Our target is a GIY-YIG catalytic domain-containing protein from Microbacteriaceae, possibly just one domain of it. The site is a mostly helical surface where hydrophobic side chains lie among acidic and other polar ones.

Here is the target: MDWTDERDALLSATPTLPEALRDVHSPGLYAWWDLHGALTPFWPPGFPAVVTSRPLYVGIARTTLAVRGSEMHLKTTRMSTLRRSLVALLVEELELRDQIVPGPGQKFGLTAEGDSLLSFWMANNLNVTWHETPEPGTHERLIVRDLMPPLNDVFAHDGPYWEAMREKRVAARARTAFDSEGD

And here is our starting minibinder, 68 residues long: MDRAERLFRILLRIMERAWERAGRRLFRSKRDFADRFDPFLFEDFFKRGLYPRGTARRIFRRLRERLA

Folding the sequences together gives this model.
């Protein structure tokens, strides 16, 4: 299947609630969507326009979509650039400042309560699509570079959103007291 | 006590905004919308050990009452 065919399959699938991924036990591509503009008030000033009819984030699951799309992205901020980016946008809205736990480099996680709050927000506000394929990694780079989803990191660093989102994640991490005292 | 009340206010804000943004177009009623999340809230807050069962039950009841 050509990479544009896989891209189009991912984009044309009917968006569903995130919990639907729990039942998808094959490898594939997935996309997260902000179809209803829940993030619109939270984009940084001067951020390039974000089109809600295009994906917020695109990723792959090499083993099962249920594990990667559901367990990783709905549960653990430290392991998910999607979740860390959402924290950076939503830290005030969800009152997450005291829930941020710094990690190595510029990564961070949330406390268990913080992760539950973020997961609840995601379940209420975001949608998913997926495309089942045995070789999801073959076309990932081409699809991400074509779509430039605002919350992607890998393959999106040349796009119009990447630097501003990186700065937001750095700022969110720096708000924790641990960073100011950790020299 | 303060922690549970803070949590309730954040959860209610999330649900009310999601209902107004999209939920009212996707569900027959606020009750149907709220019922979608009862198992999720119970799983995350009670069974993961974040709150005592009584506290989690009161939060669920208050959310449902405010959205009904």
């Amino acid at each position: 299947m050509d990479w544009t065919d896989e891209r189009d399959a991912l984009l044309s699938a009917t968006p569903t609630l995130p919990e639907a991924l729990r039942d998808v036990h094959s490898p594939g591509l997935y996309a997260w969507w902000d179809l209803h503009g829940a993030l619109t008030p939270f984009w940084p000033p001067g951020f390039p326009a974000v089109v809600t009819s295009r994906p917020l984030y695109v990723g792959i699951a090499r083993t099962t979509l249920a594990v990667r799309g559901s367990e990783m992205h709905l549960k653990t901020t430290r392991m998910s650039t999607l979740r860390r980016s959402l924290v950076a946008l939503l830290v005030e809205e969800l009152e997450l400042r005291d829930q941020i736990v710094p990690g190595p480099g510029q990564k961070f996680g949330l406390t268990a309560e913080g992760d539950s709050l973020l997961s609840f927000w995601m379940a209420n506000n975001l949608n998913v699509t997926w495309h089942e394929t045995p070789e999801p990694g073959t076309h990932e780079r081409l699809i991400v570079r074509d779509l430039m989803p605002p919350l992607n990191d890998v393959f999106a660093h040349d796009g119009p959103y990447w630097e501003a989102m990186r700065e937001k994640r750095v700022a969110a991490r720096a708000r924790t007291a641990f960073d100011s005292e950790g020299d | 006590m303060d922690r549970a009340e803070r949590l309730f206010r954040i959860l209610l804000r999330i649900m009310e905004r999601a209902w107004e943004r999209a939920g009212r177009r996707l569900f027959r009623s606020k009750r149907d919308f709220a019922d979608r999340f009862d198992p999720f809230l119970f799983e995350d807050f009670f069974k993961r050990g974040l709150y005592p069962r009584g506290t989690a039950r009161r939060i669920f009841r208050r959310l449902r009452e405010r959205l009904a």

The binder's first helix lays hydrophobic residues against target L94, L117 and F120, while its arginines meet target E93, E95, D98 and E113. Its second helix covers target S116, F120 and A123. All the structures here are computed, as is every judgment that an edit strengthens, weakens or preserves binding; nothing is measured. Each step edits the best design so far, the incumbent.

We begin with L26R/F40Y. Binder L26, in a loop, grazes target H36, and F40, in the second helix, has no lasting partner. The predicted verdict on binding: steady, so the starting design stays. The arginine only brushes the target, while the tyrosine rests against target R22 and hydrogen-bonds to it, with no evident net benefit.

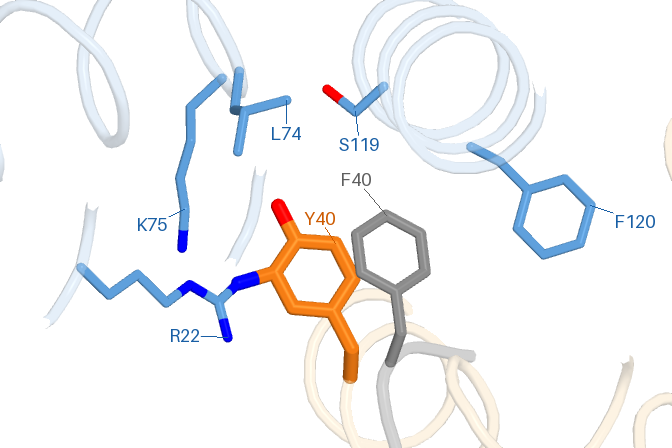
F40Y, with the old side chain in gray, the new in orange, and target residues including R22, S119 and F120 in blue. The close-ups each come from a single predicted structure, whose polar contacts are dashed; the text goes by what most predictions agree on, which may be fewer bonds.

Next is R6N/R36D. In the first helix, R6 forms salt bridges with target E95 and D98; in the second, R36 pairs with target E19 and touches L17 and A123. The calculation suggests far poorer binding, and we drop the pair. Both replacements hardly reach the target. Lost charge pairing, plus an acid near target E19, is a plausible cause, though we cannot apportion the blame.

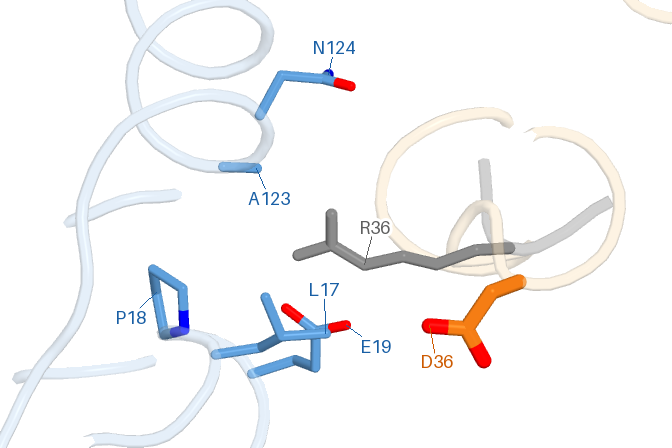
R36D beside target L17, E19 and A123.

Now take A18G/A22Q. Binder A18, in the first helix, sits against target N124, and A22, in the following loop, against target H36. Versus the incumbent, this variant is predicted to be the stronger binder, and both edits are carried forward. The glutamine keeps the H36 contact and adds hydrogen bonds to target N127 and the backbone of N124. The glycine touches little, but binder R21 gains a hydrogen bond to target N125, and binder L26 and F27 settle on target L17. Glutamine's polar reach probably helps, although the glycine may contribute.

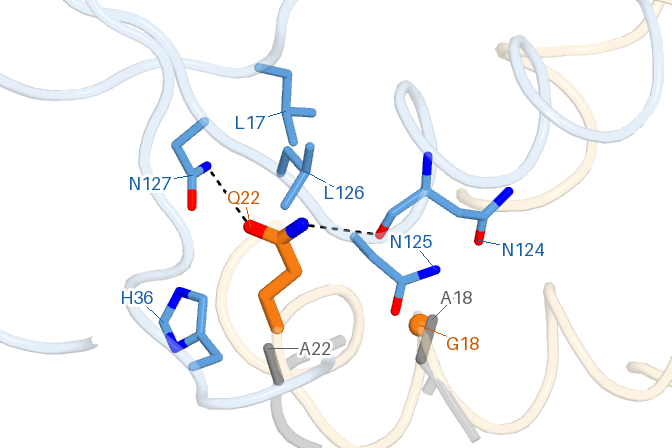
A18G and A22Q near target H36, N124, N125 and N127.

In R9F/R36F, phenylalanines replace first-helix R9, which pairs with target E95, and R36, which pairs with target E19. On a quick computed look, the step seems binding-neutral, and the incumbent stays. Binder F9 finds no stable partner, while F36 lies against target L17 and E19. Packing at position 36 may make up for the lost charge pairing.

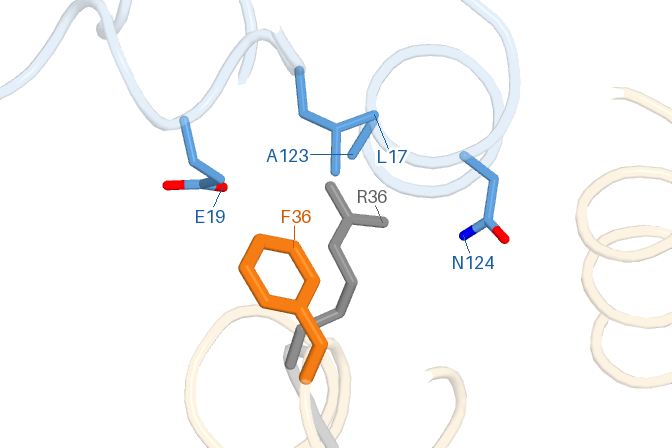
R36F with target L17, E19, A123 and N124.

R3L changes a residue near the start of the first helix that forms a salt bridge with target E113. With it installed, we expect an inferior binder, so R3 stays. Leucine makes no lasting contact. Binder R6 picks up target E113, and binder F40 loses its hold on target S119 and F120. The acidic edge of the site apparently favors a positive charge from position 3.

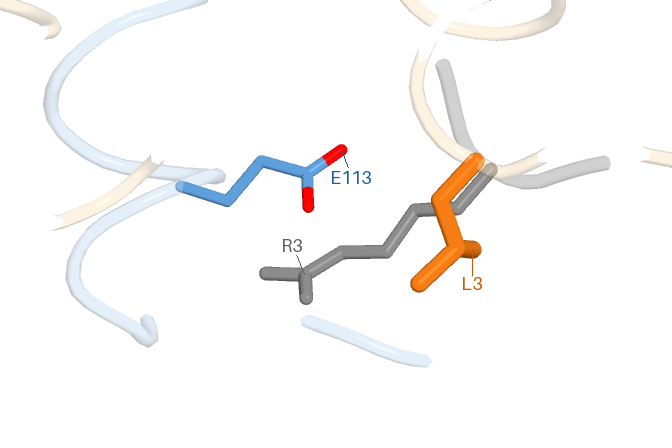
R3L next to target E113.

We turn to L26R/F45Y. Binder L26 now rests on target L17, and F45, in the second helix, on target S116. With these edits, the modelled association seems to deteriorate, and neither is kept. Both replacements retain those partners, and the arginine adds a hydrogen bond to the backbone of target P15. However, binder F40 comes away from target H73, S119 and F120. Perhaps the added hydroxyl shifts the second helix, but the pair leaves that open.

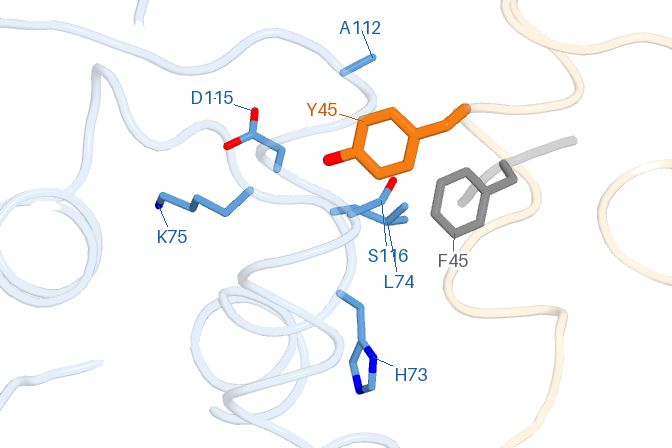
F45Y near target H73, A112 and S116, with the old binder laid onto the new pose.

Consider Q22A/R36F. Binder Q22 hydrogen-bonds to target N124 and N127, while R36 contacts target L17, E19 and A123. The computed verdict: binding is much worsened, and the incumbent stands. Alanine merely skims target H36, and phenylalanine again covers target L17 and E19. Since R36F was tolerated alongside R9F, the missing glutamine hydrogen bonds are the likelier cause.

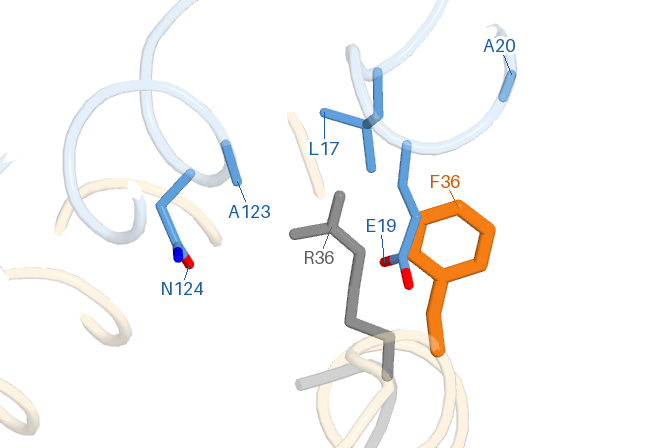
R36F among target L17, E19, A20 and A123.

Next comes D44N/L50F. In the second helix, D44 touches and hydrogen-bonds to target S116; in the loop beyond, L50 lies against target A112 and E113. Modelling suggests better binding, and this becomes the incumbent. Binder N44 bonds to target S116 through its own backbone, and F50 keeps the leucine's partners. Binder F45 gains packing against target L117, and binder Y51 against target E113. Shedding a negative charge near an acidic surface could help, as could the broader ring; neither is tested alone.

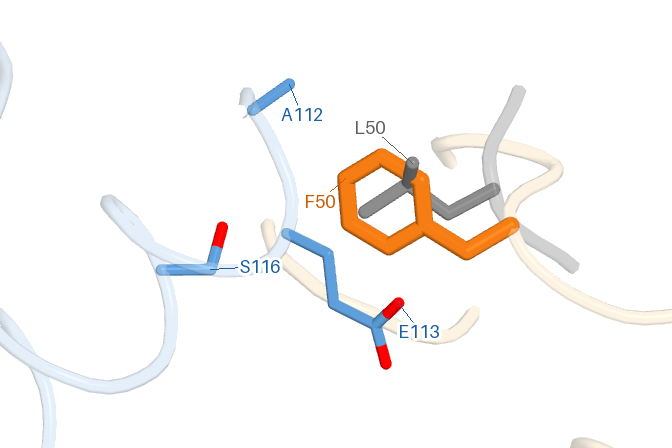
L50F against target A112, E113 and S116.

L26R/F37R alters the loop leucine on target L17 and a second-helix ring nestled against target F120, A123 and N124. Compared with the incumbent, this is predicted to be the weaker binder, so we leave it. Binder R26 makes only glancing contacts. Binder R37 bonds to the backbone of target A123 and takes over the salt bridge to target E19 from binder R36. Those polar contacts probably cannot replace aromatic packing on target F120, though L26R may also cost something.

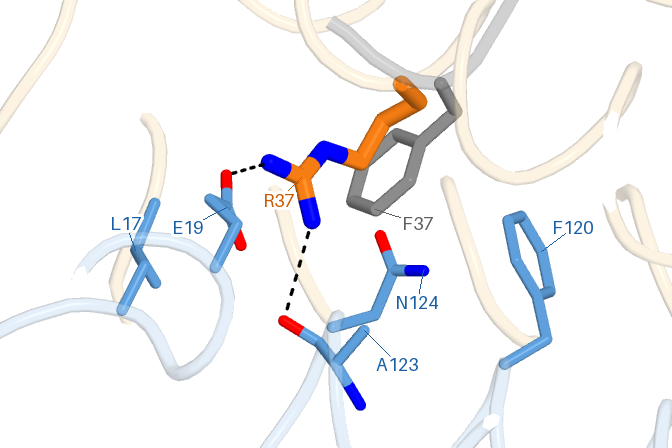
F37R with target E19, F120, A123 and N124.

In R3T/L41F, the outgoing residues are R3, paired with target E113, and second-helix L41, which touches target F120. A quick reading of the prediction: the pair seems to hurt binding, and it is set aside. Threonine scarcely reaches target E113, and phenylalanine finds no steady contact. Binder R6 trades target D98 for E113. This echoes R3L, so we cannot tell whether the bulkier residue at 41 adds harm.

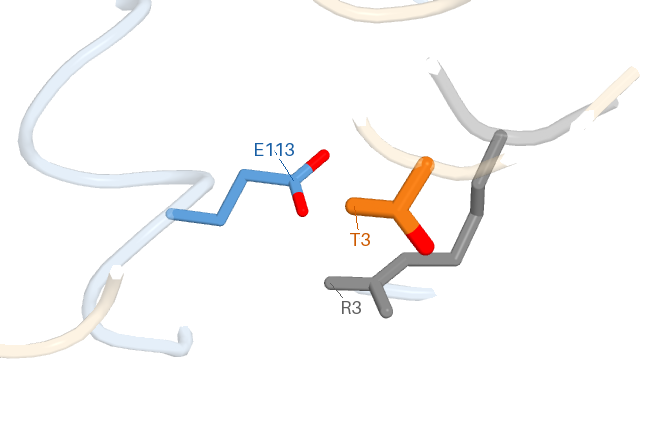
R3T beside target E113.

R6Y, on its own, replaces the arginine that bridges target E95 and D98. With tyrosine in place, the binder is expected to prove inferior, and R6 remains. The tyrosine is well connected, hydrogen-bonding to the backbones of target L94 and E95 and leaning on E95 and L117. Still, it is neutral, and complementary charge seems to matter more at this acidic patch.

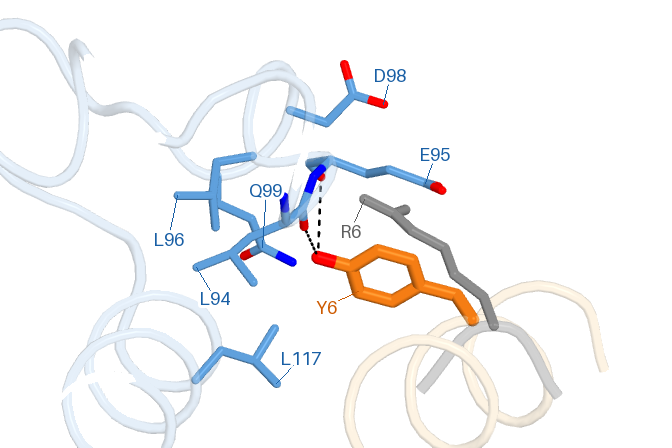
R6Y among target L94, E95, D98 and L117.

Now for F40L. In the incumbent, this second-helix ring lies against target S119 and F120. With the edit, the computed association seems to deteriorate sharply, so we keep F40. Leucine holds no steady contact, and other contacts go too: binder L41 with target F120, binder N44 with target S116, and binder I10 with target L94. Given that tyrosine was tolerated earlier, an aromatic ring here may help seat the helix.

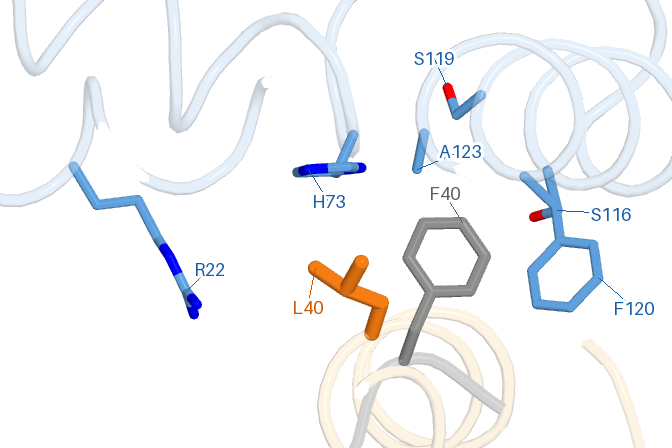
F40L near target S116, S119, F120 and A123.

I10L/R21M edits the first helix, where I10 contacts target L94, E95 and L117, and R21 touches target A38 and hydrogen-bonds to H36 and N125. The modelled verdict on binding: worsened, leaving the incumbent in place. Leucine misses target L94, while methionine rests only on target H36, without the hydrogen bonds. Either the altered hydrophobic shape or the loss of polar bonding could be responsible.

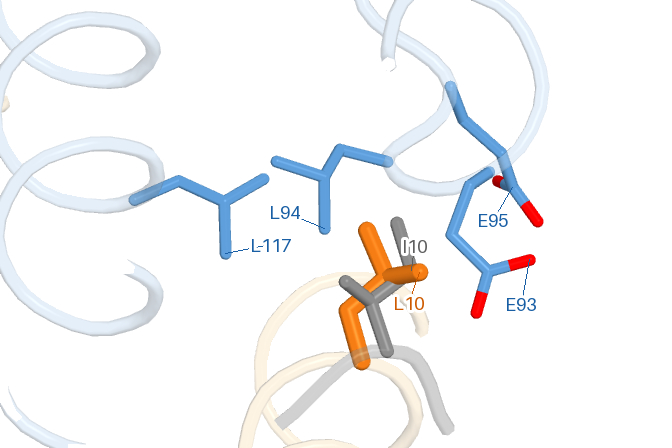
I10L with target E93, L94, E95 and L117.

R36Y returns to the arginine that touches target L17, pairs with E19 and bonds to the backbone of A123. The calculation suggests better binding, and Y36 joins the incumbent. Tyrosine lies against target L17 and E19, with neither the salt bridge nor the hydrogen bond. A flat ring appears to suit this surface. The contacts do not explain why phenylalanine, with the same partners, showed no gain, but it was never tried alone.

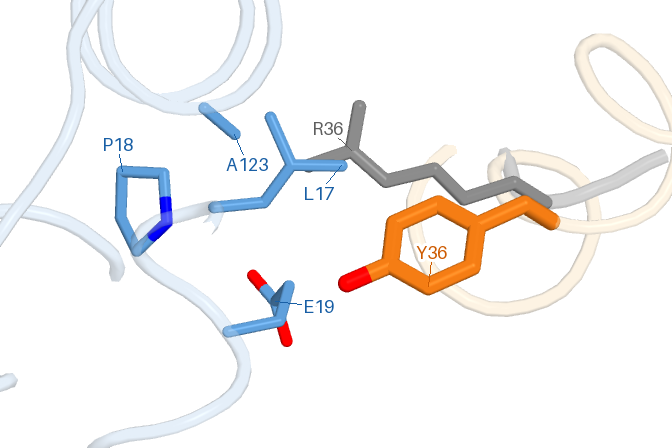
R36Y beside target L17, P18, E19 and A123.

I10T puts a smaller, polar residue where isoleucine meets target L94, E95 and L117. Against the incumbent, it is predicted to be about as good a binder, so I10 stays. Threonine keeps target L94 and L117 but loses E95, as does binder R9. Like isoleucine, it branches at the beta carbon, which may preserve the L94 contact that leucine missed.

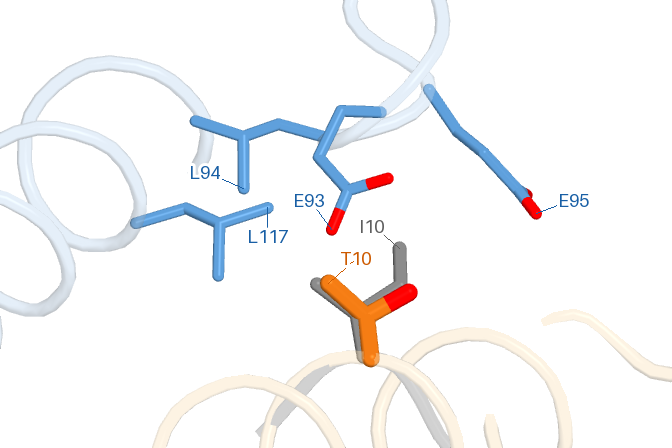
I10T among target E93, L94, E95 and L117.

Q22K/R25Y falls in the loop after the first helix. Binder Q22 touches target H36 and hydrogen-bonds to N124 and N127, and binder R25 hydrogen-bonds to target H36. At a glance, the pair seems to hurt predicted binding, and we discard it. Lysine keeps target H36 and N124 but swaps N127 for the backbone of L126, and tyrosine has no stable partner. Losing the bond to N127, to H36, or both may explain the drop.

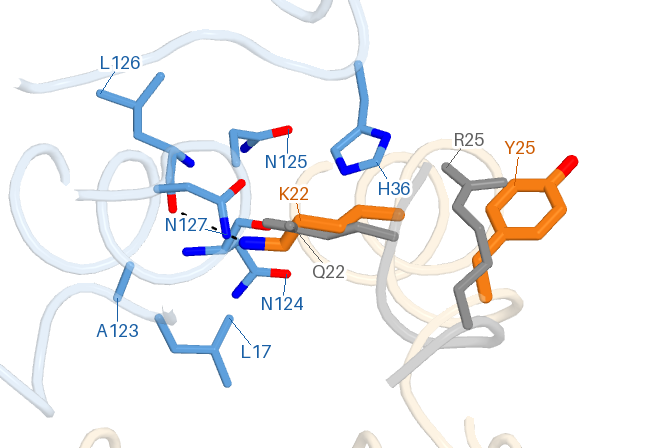
Q22K and R25Y near target H36, N124, L126 and N127.

In R9K/F45H, the outgoing R9 pairs with target E95, and F45 spans target S116, L117 and F120. With these edits installed, we expect a far inferior binder, and the incumbent is unchanged. Lysine makes no lasting contact, and histidine keeps only target S116. Binder L41 also loses target F120, and binder N44 its bond to target S116. Because the R9 salt bridge has gone before without evident cost, the smaller, more polar ring at 45 is the main suspect.

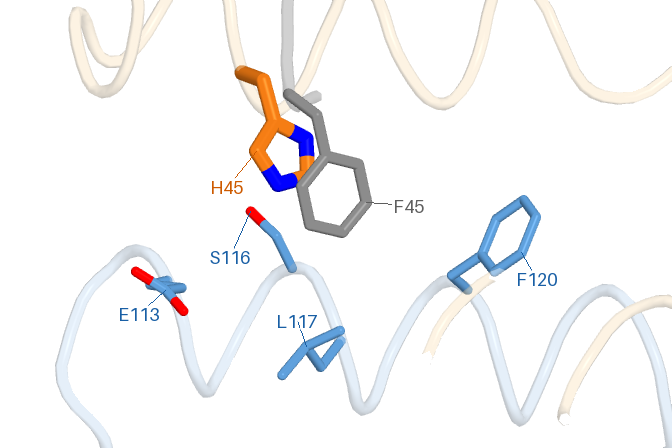
F45H with target E113, S116, L117 and F120.

That leaves A18G/A22Q/R36Y/D44N/L50F as our best design. It is predicted to bind far better than the start, and its interface is modelled with confidence.

Here is its sequence: MDRAERLFRILLRIMERGWERQGRRLFRSKRDFADYFDPFLFENFFKRGFYPRGTARRIFRRLRERLA

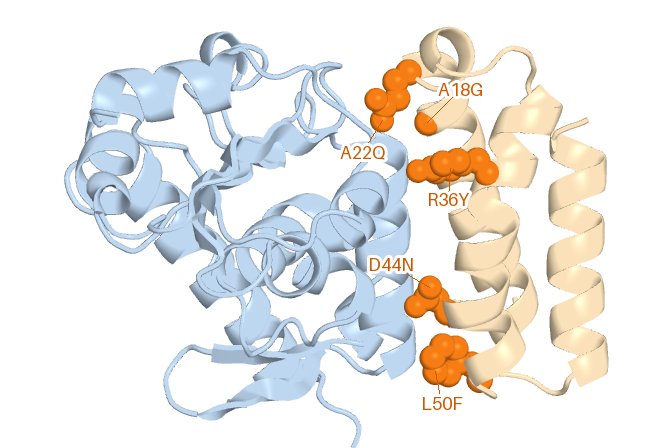
The whole final complex, with the target in pale blue, the binder in pale orange, and side chains that differ from the start as orange spheres.

So what does this target want? The predictions favor a hydrophobic center over target L94, L117 and F120, supplied by binder I10, L11, I14 and M15 from one helix and F37, F40, L41 and F45 from the other. The case for an aromatic ring is clearest at 40, with support from paired edits at 37 and 45, while position 10 accepts either beta-branched residue tried. Around that center, they favor arginines at binder positions 3 and 6 facing the target's acids, glutamine at 22 bonding to target N124 and N127, and tyrosine at 36 over target L17 and E19. Binder G18, N44 and F50 belong to favored pairs, with their individual worth unknown.

The predictions argue against neutralizing positions 3 and 6 or trading the ring at 40 for leucine. More tentatively, they discourage an acid at 36, polar replacements at 37 and 45, and giving up the hydrogen bonds around binder positions 21 to 25.